# Side-chain changes in a minibinder against a zinc-binding dehydrogenase

The starting design was an 85-residue minibinder with four strands and a helix, and the model could not place it with confidence anywhere on its target. That target was a zinc-binding dehydrogenase from Actinomycetaceae, possibly just one domain of it.

Target sequence: AEYVCGPADLLLKVPDSLDLRAAAMVDPAAIALHAILRTKLTVGSRVAVTGGGGPIGLFAIQWARIMGASQVVSIDVTKEKIPLAKEAGADEAVSDWGDLEDIGGGFDIIIETSGARVVPDLAVSVLARHGELVLIGIPNADITISDSSWARLMRLEAAIMGSWNSFSAPFPGHEWRTAVEKLNSGDLKWEFMITHELGLDSVAETIKRMYNREIHSSKVIFMPDKTRQ

Starting binder: SPPEFMLVIERDEDESGIRFTFTLTVITGGRPVDEDTRRQARARMSAILDVALATFAELGAEVLGVDVREGDDSTTATIFLARPN

Predicted complex (target, then binder):
């Protein structure tokens, strides 16, 4: 059986039937699931995913749908990622926070995956009563919550919570096992997230295209050259 | 037979800049990774990083730092770039 690397000292055994490209997705899929399991997401929840065009965000969109969300909205400032979020199952995908006024109402659950330091404050502005904001994205600077957002948190009786998948015990936790199972079964889709499968000799061109945002996906997988038979 | 490698390249962007993460994983078919294969992985990652850094220089991208970490059967390198002008 093949193994997927998690933290350096931990391994998750995967079935032989699991495509190696799918196996590369187990970590972001498990991270997204763990965060959702921290929340009260249930059938009928209205969910927003910030950073919804990135790998963790795309899985968060799918998990939210699998768990019965009535609406999933993706917010990612990168307009080129809107099609990916829609393919993952987002009912709406926007690149501007102002567009959320047109969607109406607040969100019961907001899953922040982007790591952008301004997003937690903005997310509070669109939380519903008793809403929950779960933080996955790791910022590189201090986070500021404005006085208006502070007041809103109080009035809504809302919550902000952290999520850290490596504290799921015992490892491998059920999030990792569930991610493997659902990727293997096809219930959790991954192929659309891989826009290119290239030989290792294409790295420079791929980097140029990724840097210039000429590739829709934020992840490119290079497999060994298959021309030797 | 020679070892095979899977390379995953990821691009992320936030307020501080752009990150490129390169993860090189040895495809073992269940066999333990021996020291010769580890040496080949290091050489392969070094070559990948040389190409990447040259490419970013060609693009005019400002490299802020490089971080490299090794695991049992994978090596991960992150190149941090300033946001483009």
């Amino acid at each position: 059986a093949e193994y997927v690397c998690g933290p350096a000292d931990l391994l998750l055994k995967v079935p032989d039937s699991l495509d190696l490209r799918a196996a590369a997705m187990v970590d972001p899929a498990a991270i997204a699931l763990h965060a959702i399991l921290r929340t009260k997401l249930t059938v009928g929840s209205r969910v927003a995913v910030t950073g919804g065009g990135g790998p963790i965000g795309l899985f968060a969109i799918q998990w939210a749908r699998i768990m019965g969300a009535s609406q999933v909205v993706s917010i990612d400032v990168t307009k080129e990622k809107i099609p990916l979020a829609k393919e993952a199952g987002a009912d709406e995908a926007v690149s501007d926070w102002g567009d959320l006024e047109d969607i109406g109402g607040g969100f019961d659950i907001i899953i922040e995956t982007s790591g952008a330091r301004v997003v937690p404050d903005l997310a509070v502005s669109v939380l519903a009563r008793h809403g929950e904001l779960v933080l996955i994205g790791i910022p590189n600077a201090d986070i500021t919550i404005s006085d208006s957002s502070w007041a809103r948190l109080m009035r809504l009786e809302a919550a902000i919570m952290g999520s850290w998948n490596s504290f799921s015990a015992p490892f491998p936790g059920h999030e990792w096992r569930t991610a493997v199972e659902k990727l293997n079964s096809g219930d959790l889709k991954w192929e659309f997230m891989i826009t290119h499968e290239l030989g290792l000799d294409s790295v420079a061109e791929t980097i140029k295209r990724m840097y210039n945002r000429e590739i829709h996906s934020s992840k490119v997988i290079f497999m060994p050259d298959k021309t030797r038979q | 037979s020679p070892p095979e490698f899977m390379l995953v390249i990821e691009r992320d962007e936030d307020e501080s800049g752009i990150r490129f993460t390169f993860t090189l994983t040895v495809i073992t078919g269940g066999r333990p990774v021996d020291e010769d294969t580890r040496r080949q992985a290091r050489a392969r990652m070094s070559a990948i990083l040389d190409v990447a850094l040259a490419t970013f220089a060609e693009l005019g991208a400002e490299v802020l730092g490089v971080d490299v970490r090794e695991g049992d059967d994978s090596t991960t390198a992150t190149i941090f770039l300033a946001r483009p002008n």

All structures and binding outcomes here came from a prediction model's assessment of each interface, and none was measured.

## 1. I9V, E13D and E58D

These changes left predicted binding about the same and were not kept. The variant did settle on the target, with Val9 of the first strand against target Met210 and Phe222 and backbone-bonded to Val220. Asp13 formed a salt bridge with target Arg213, while Asp58 found no steady partner. These plausible contacts brought no overall gain.

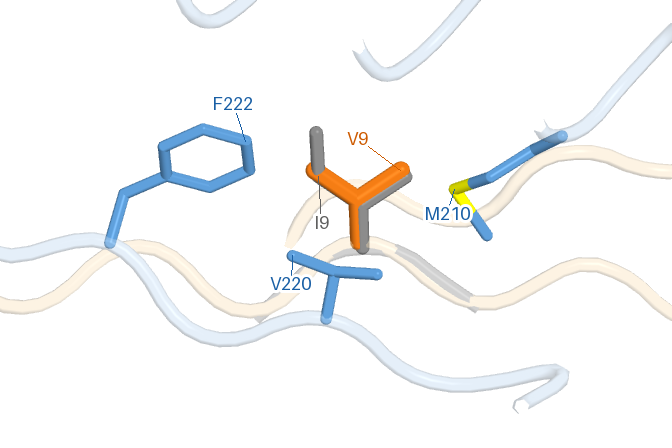
I9V near Met210, Val220 and Phe222, with the old side chain gray, the new one orange and target residues blue. Each close-up shows one of several predicted models, with close polar atoms joined by dashes; the text follows the consensus of the predictions, so the two can differ.

## 2. E15K

Predicted binding was essentially unchanged by E15K, which was dropped. It reversed a charge in a binder loop, but the binder's placement stayed uncertain.

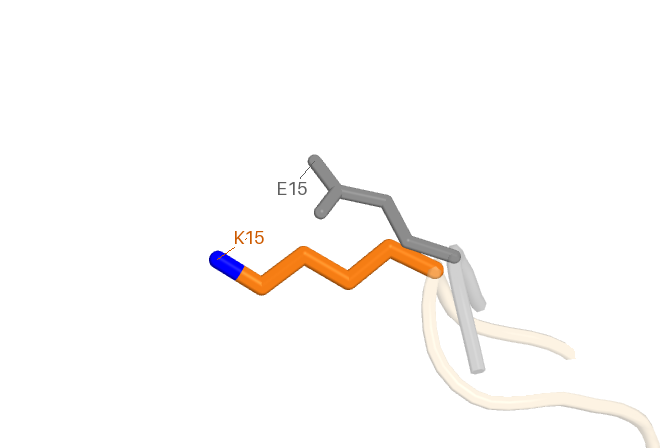
E15K, with no target residue close enough to draw.

## 3. L81M

L81M made no real difference to predicted binding either. A more flexible hydrophobic residue in the fourth strand produced no reliable pose, and leucine stayed.

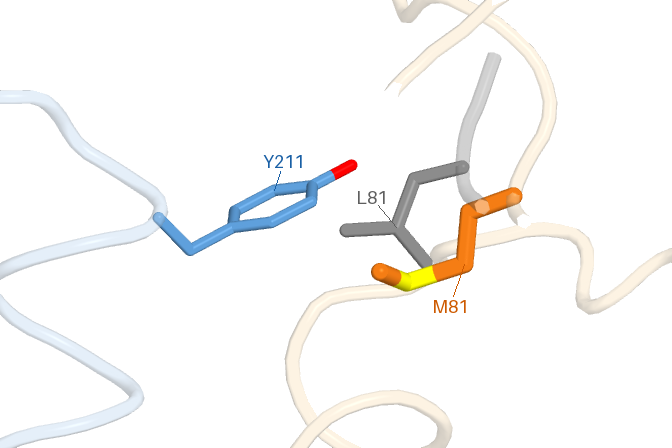
L81M near target Tyr211.

## 4. L7K, V8A and E15D

With these changes, predicted binding held level. The first strand gained a charge and lost hydrophobic bulk, and a loop acid was shortened. The binder still had no clear seat, so the starting design remained the reference.

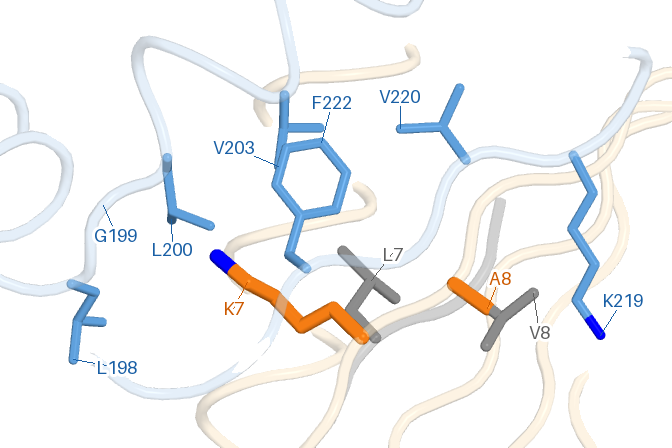
L7K and V8A near target Leu200, Val203, Lys219, Val220 and Phe222.

## 5. R44M

R44M gave stronger predicted binding and became the best design so far. The binder now had a defined position, with Met44 on its helix resting against target Met223. An uncharged, flexible side chain probably suited this hydrophobic contact better than arginine.

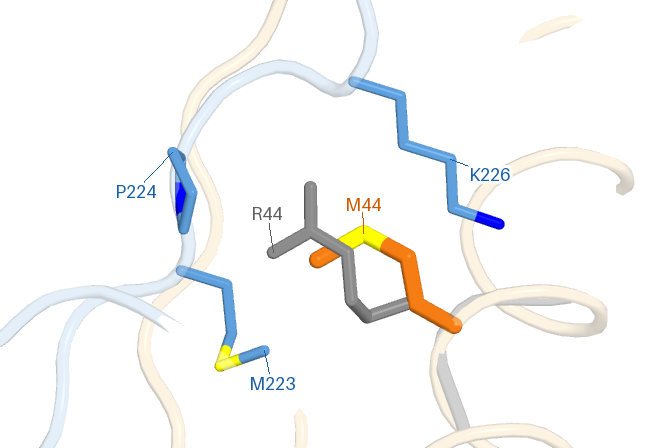
R44M near target Met223, Pro224 and Lys226.

## 6. I9L, E58K and L81K

Predicted binding was weaker with this set, which was discarded. Ile9 had lain against target Thr206, Met210 and Ile221, Glu58 had paired with target Lys208, and Leu81 had touched target Tyr211. The variant had no dependable pose. Putting lysine opposite Lys208 may have caused repulsion, but no change was tested alone.

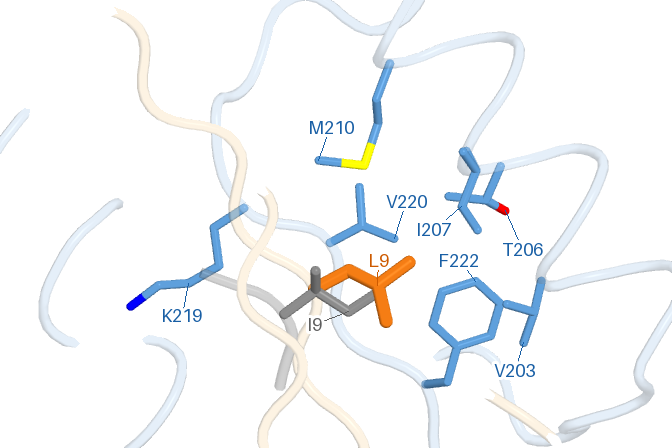
I9L near target Thr206, Ile207, Met210 and Phe222.

## 7. V8E, A47E and L81I

This combination made predicted binding much stronger, and all three changes were carried forward. Val8 had only grazed target Lys219 and Val220, whereas Glu8 lay along Lys219 and formed a salt bridge with it. Glu47 kept alanine's contact with target Leu200 and added a hydrogen bond to His196. Ile81 made less contact with target Tyr211 than leucine had.

The pose also shifted: binder Phe5 moved its backbone hydrogen bond from target Met223 to Phe222, and binder Leu7 lost its bond to Ile221. The glutamates found complementary partners, but this variant alone could not divide the credit.

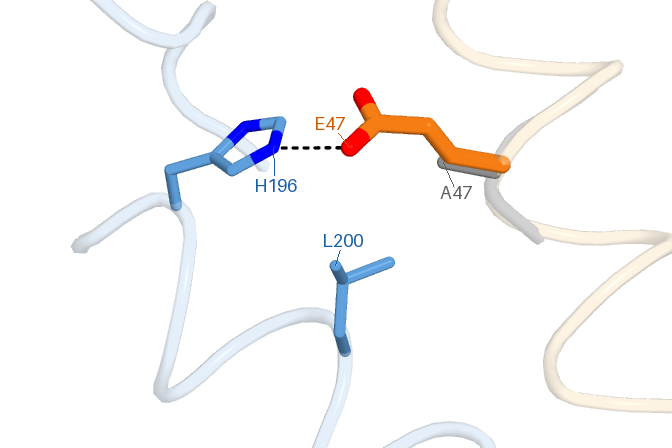
A47E near target His196 and Leu200.

## 8. E4Y, R11E and Q40L

Much weaker predicted binding followed, and the set was dropped. Glu4, in the binder's opening loop, had formed a salt bridge with target Arg21. Tyr4 instead leaned on target Leu20, Ile221 and Met223. Glu11 lost arginine's hydrogen bond to the backbone of target Met210, and Leu40 only brushed target Pro224, where glutamine had sat closely. Any of these losses could have contributed.

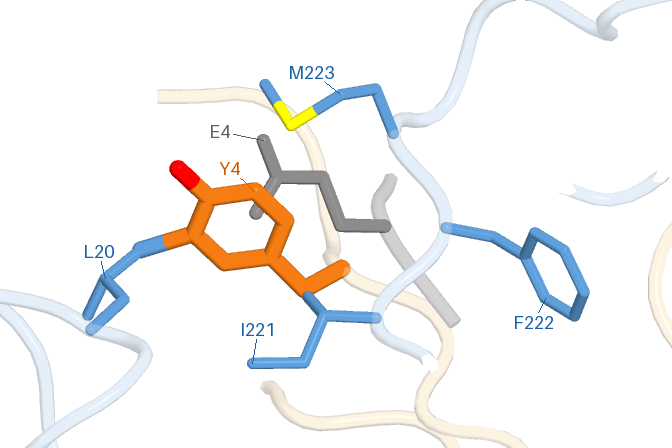
E4Y near target Leu20, Ile221, Phe222 and Met223.

## 9. E10D, A52L and L59F

Predicted binding became far weaker, so these changes were not kept. Glu10 and Ala52 had made only light contacts, the latter with target Ile207, while Leu59 had nestled against target Lys208 and Tyr211. The variant could not be placed reliably. Two bulkier helix residues may have crowded the interface, though the cause was not isolated.

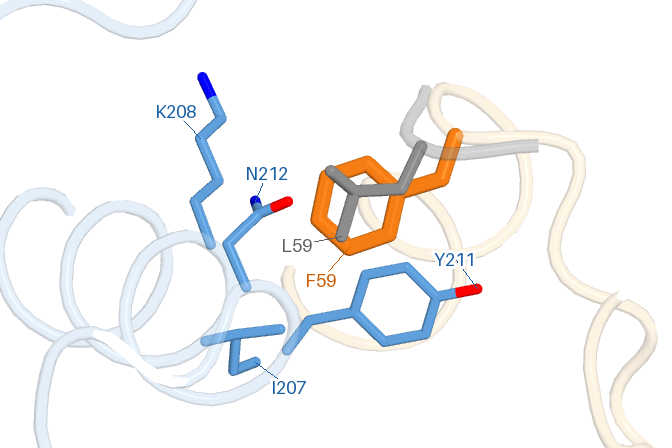
L59F laid onto the earlier pose, near target Ile207, Lys208, Tyr211 and Asn212.

## 10. E4Y

On its own, E4Y left predicted binding much weaker and was rejected. Tyrosine touched target Leu20, Arg21 and Met223 but could not replace the salt bridge to Arg21. Binder Met6 and Glu8 also stopped resting against target Lys219. Charge pairing seemed more useful here than aromatic bulk, and this change could have accounted for the loss in variant 8.

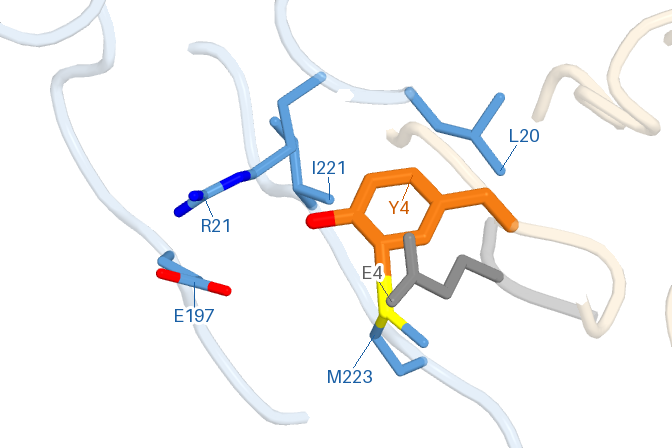
E4Y near target Leu20, Arg21, Ile221 and Met223.

## 11. F5Y, M44R and G65S

The model predicted far weaker binding for this set, which was discarded. Tyr5 made only glancing contacts, losing phenylalanine's backbone bond to target Phe222 and its close fit against Pro224. Arg44 touched target Leu198, whereas methionine had met Phe222. Position 65 had no steady contact either way. The pose shifted, with binder Leu7 bonding to target Phe222 instead of Val220. Restoring arginine was a plausible contributor, given variant 5.

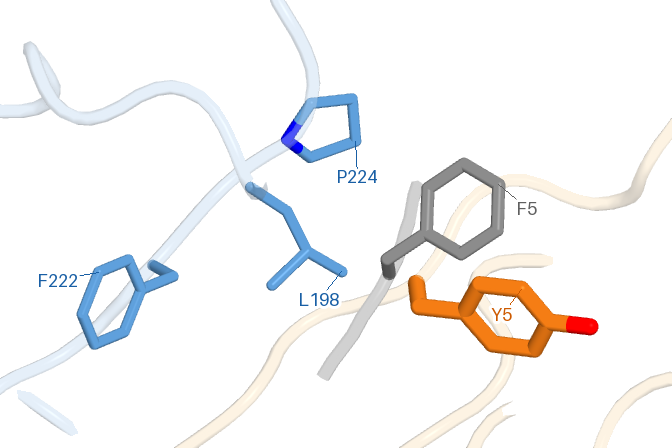
F5Y near target Leu198, Phe222 and Pro224.

## 12. L7Q

L7Q led to much weaker predicted binding and was dropped. Leu7 had bonded to the backbone of target Val220 while its side chain met Phe222. With glutamine, the pose became uncertain. Glutamine can make the same backbone bond, so losing the hydrophobic side chain was the likelier problem.

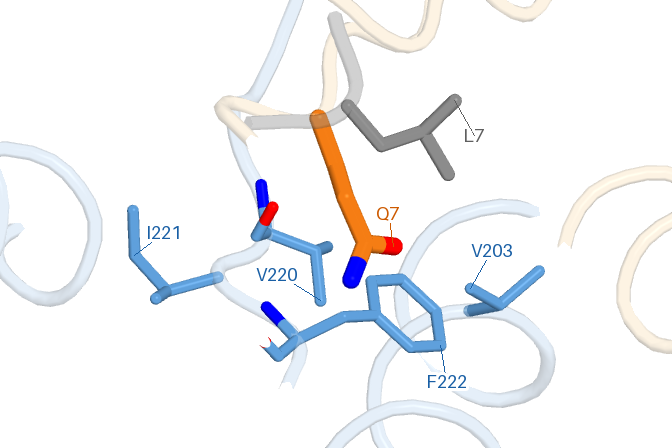
L7Q laid onto the earlier pose, near target Val203, Val220 and Phe222.

## 13. R11E, D36E and Q40L

Predicted binding was stronger, and this variant became the best design so far. Arg11 had hydrogen-bonded to target Met210 but sat close to the like-charged Arg213. Glu11 formed a salt bridge with that arginine. Leu40 kept the contact with target Pro224, and position 36 had no steady partner before or after. Turning repulsion into attraction was a reasonable explanation, though not separately tested. R11E and Q40L had also appeared in variant 8, where E4Y may have masked their value.

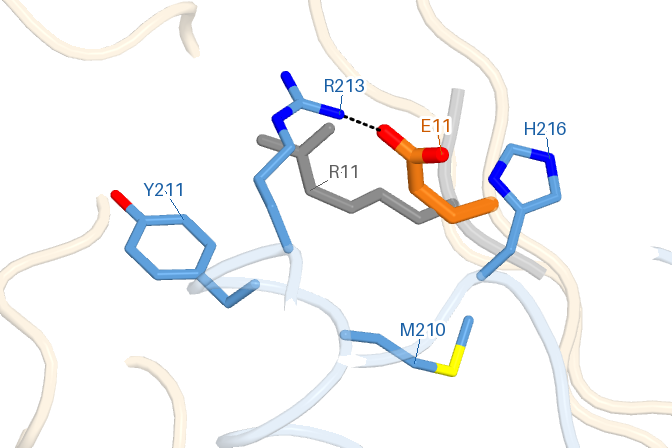
R11E near target Met210, Tyr211, Arg213 and His216.

## 14. M44I

With M44I, predicted binding was weaker, so methionine stayed. Met44 had spanned target Phe222, Met223 and Pro224, and isoleucine lost the Met223 contact. Taken with the arginine variants, this suggested that the position needed reach and flexibility as well as hydrophobicity.

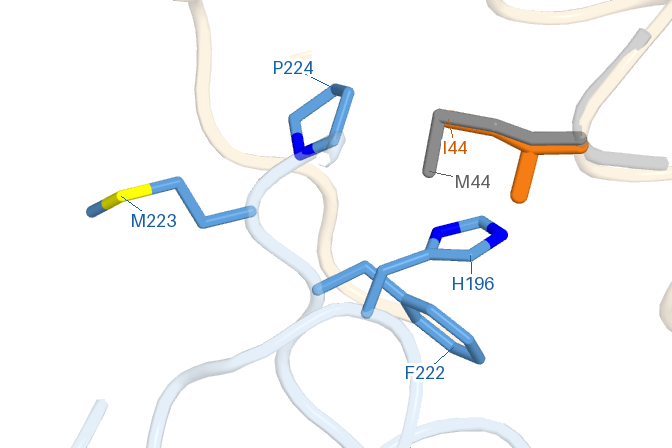
M44I near target His196, Phe222, Met223 and Pro224.

## 15. I48V

Predicted binding came out far weaker for I48V, which was not kept. Ile48 had fitted against target Val203 and Phe222, but valine only skimmed Leu198 and Val203. The binder shifted, and its Leu7 switched backbone partners from target Val220 to Phe222. One methylene less apparently left too little bulk to hold the alignment.

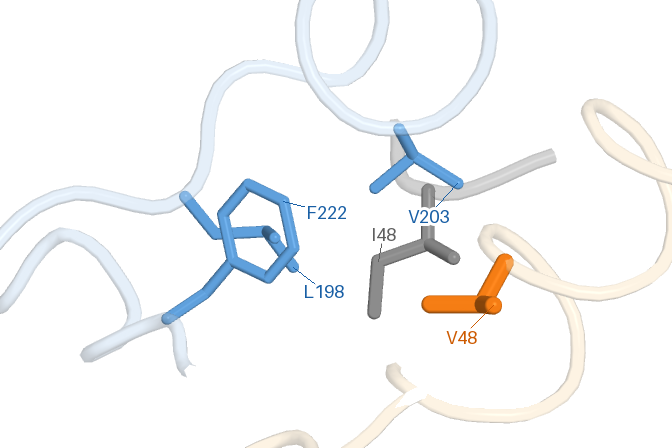
I48V near target Leu198, Val203 and Phe222.

## 16. E8V, L40Q and E47A

These reversions gave much weaker predicted binding and were discarded. Val8 still touched target Lys219 but offered no opposite charge. Gln40 left target Pro224, and Ala47 lost glutamate's hydrogen bond to target His196 and salt bridge to Arg228. The pose moved, and the backbone bonds from binder Phe5 to target Phe222 and from Leu7 to Val220 were lost. The changes' separate effects remained unknown.

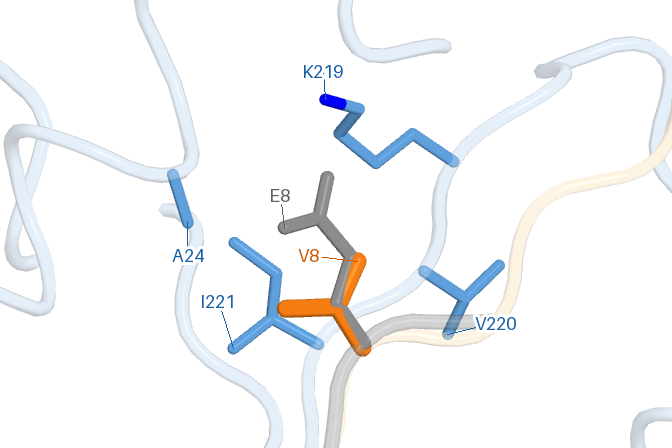
E8V near target Ala24, Lys219, Val220 and Ile221.

## 17. L59A

For L59A, predicted binding was far weaker, and leucine was retained. Leu59 had sat against target Lys208 and Tyr211, and with alanine no reliable pose remained. A methyl group was probably too small to reach them. Phenylalanine had also fared poorly here, though alongside other changes.

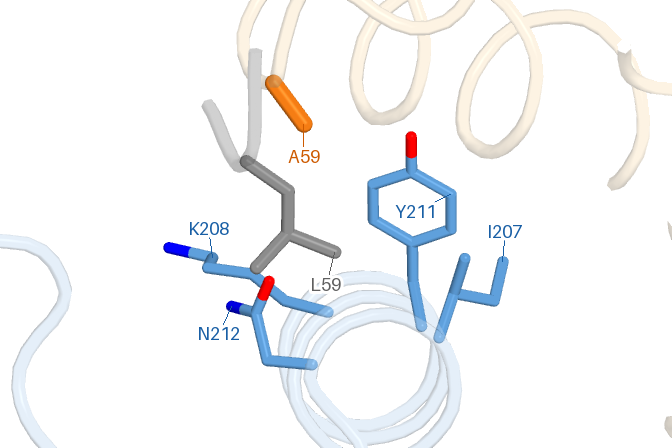
L59A near target Ile207, Lys208, Tyr211 and Asn212.

## 18. I81L

I81L made predicted binding much weaker, so isoleucine stayed. Leucine actually made more contact with target Tyr211, so the local contacts did not explain the result. Farther away, binder Phe5 lost its backbone bond to target Phe222, and Leu7 moved from Val220 to Phe222. Ile81 may have supported the strand alignment indirectly, and may have contributed to the gain in variant 7.

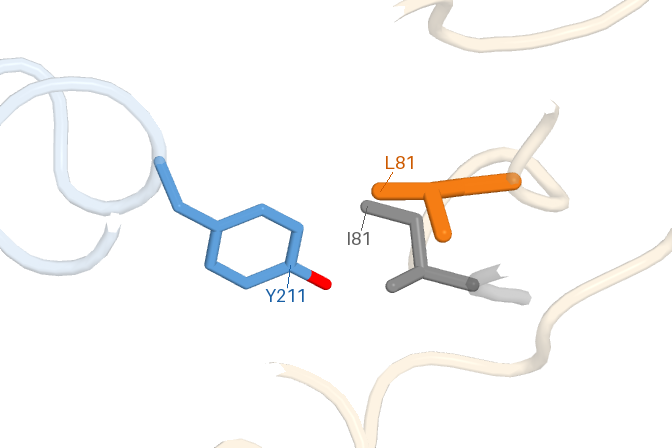
I81L near target Tyr211.

## The final design and what the target wants

Variant 13 was the best overall, carrying V8E, R11E, D36E, Q40L, R44M, A47E and L81I. Its modelled interface was confident, and its predicted binding was much stronger than at the start.

Final binder: SPPEFMLEIEEDEDESGIRFTFTLTVITGGRPVDEETRRLARAMMSEILDVALATFAELGAEVLGVDVREGDDSTTATIFIARPN

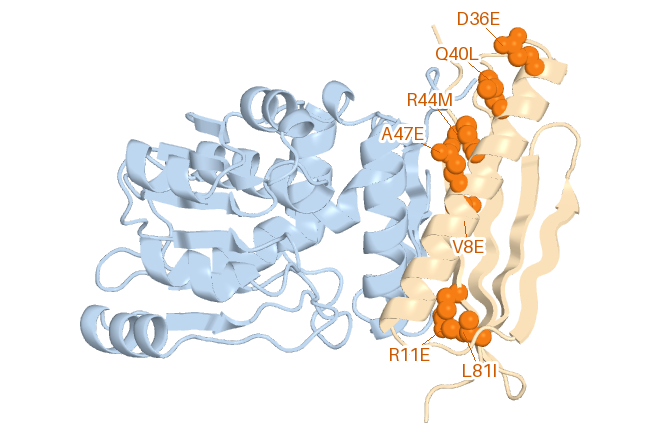
The final complex, with the target pale blue, the binder pale orange and side chains that differ from the start as orange spheres.

The predictions favored a binder strand paired along the target's strand, with backbone bonds from Phe5 to target Phe222, Leu7 to Val220 and Ile9 to Ser218. Several weaker variants disturbed this alignment.

They also favored well-fitted hydrophobic side chains: leucine at 7, flexible methionine at 44 across target Phe222 to Pro224, isoleucine at 48 against target Val203 and Phe222, and leucine at 59 against target Lys208 and Tyr211. Isoleucine was preferred at 81 despite little direct contact.

Around that core, binder glutamates faced target positive charges: Glu4 with Arg21, Glu8 with Lys219, Glu11 and Glu13 with Arg213, Glu47 with Arg228 and Glu58 with Lys208. Only Glu4 was tested by a single change. The predictions argued against trading that acid for an aromatic ring, putting polar side chains at 7 or 44, shrinking 48 or 59, and, more tentatively, placing positive charges opposite the target's own.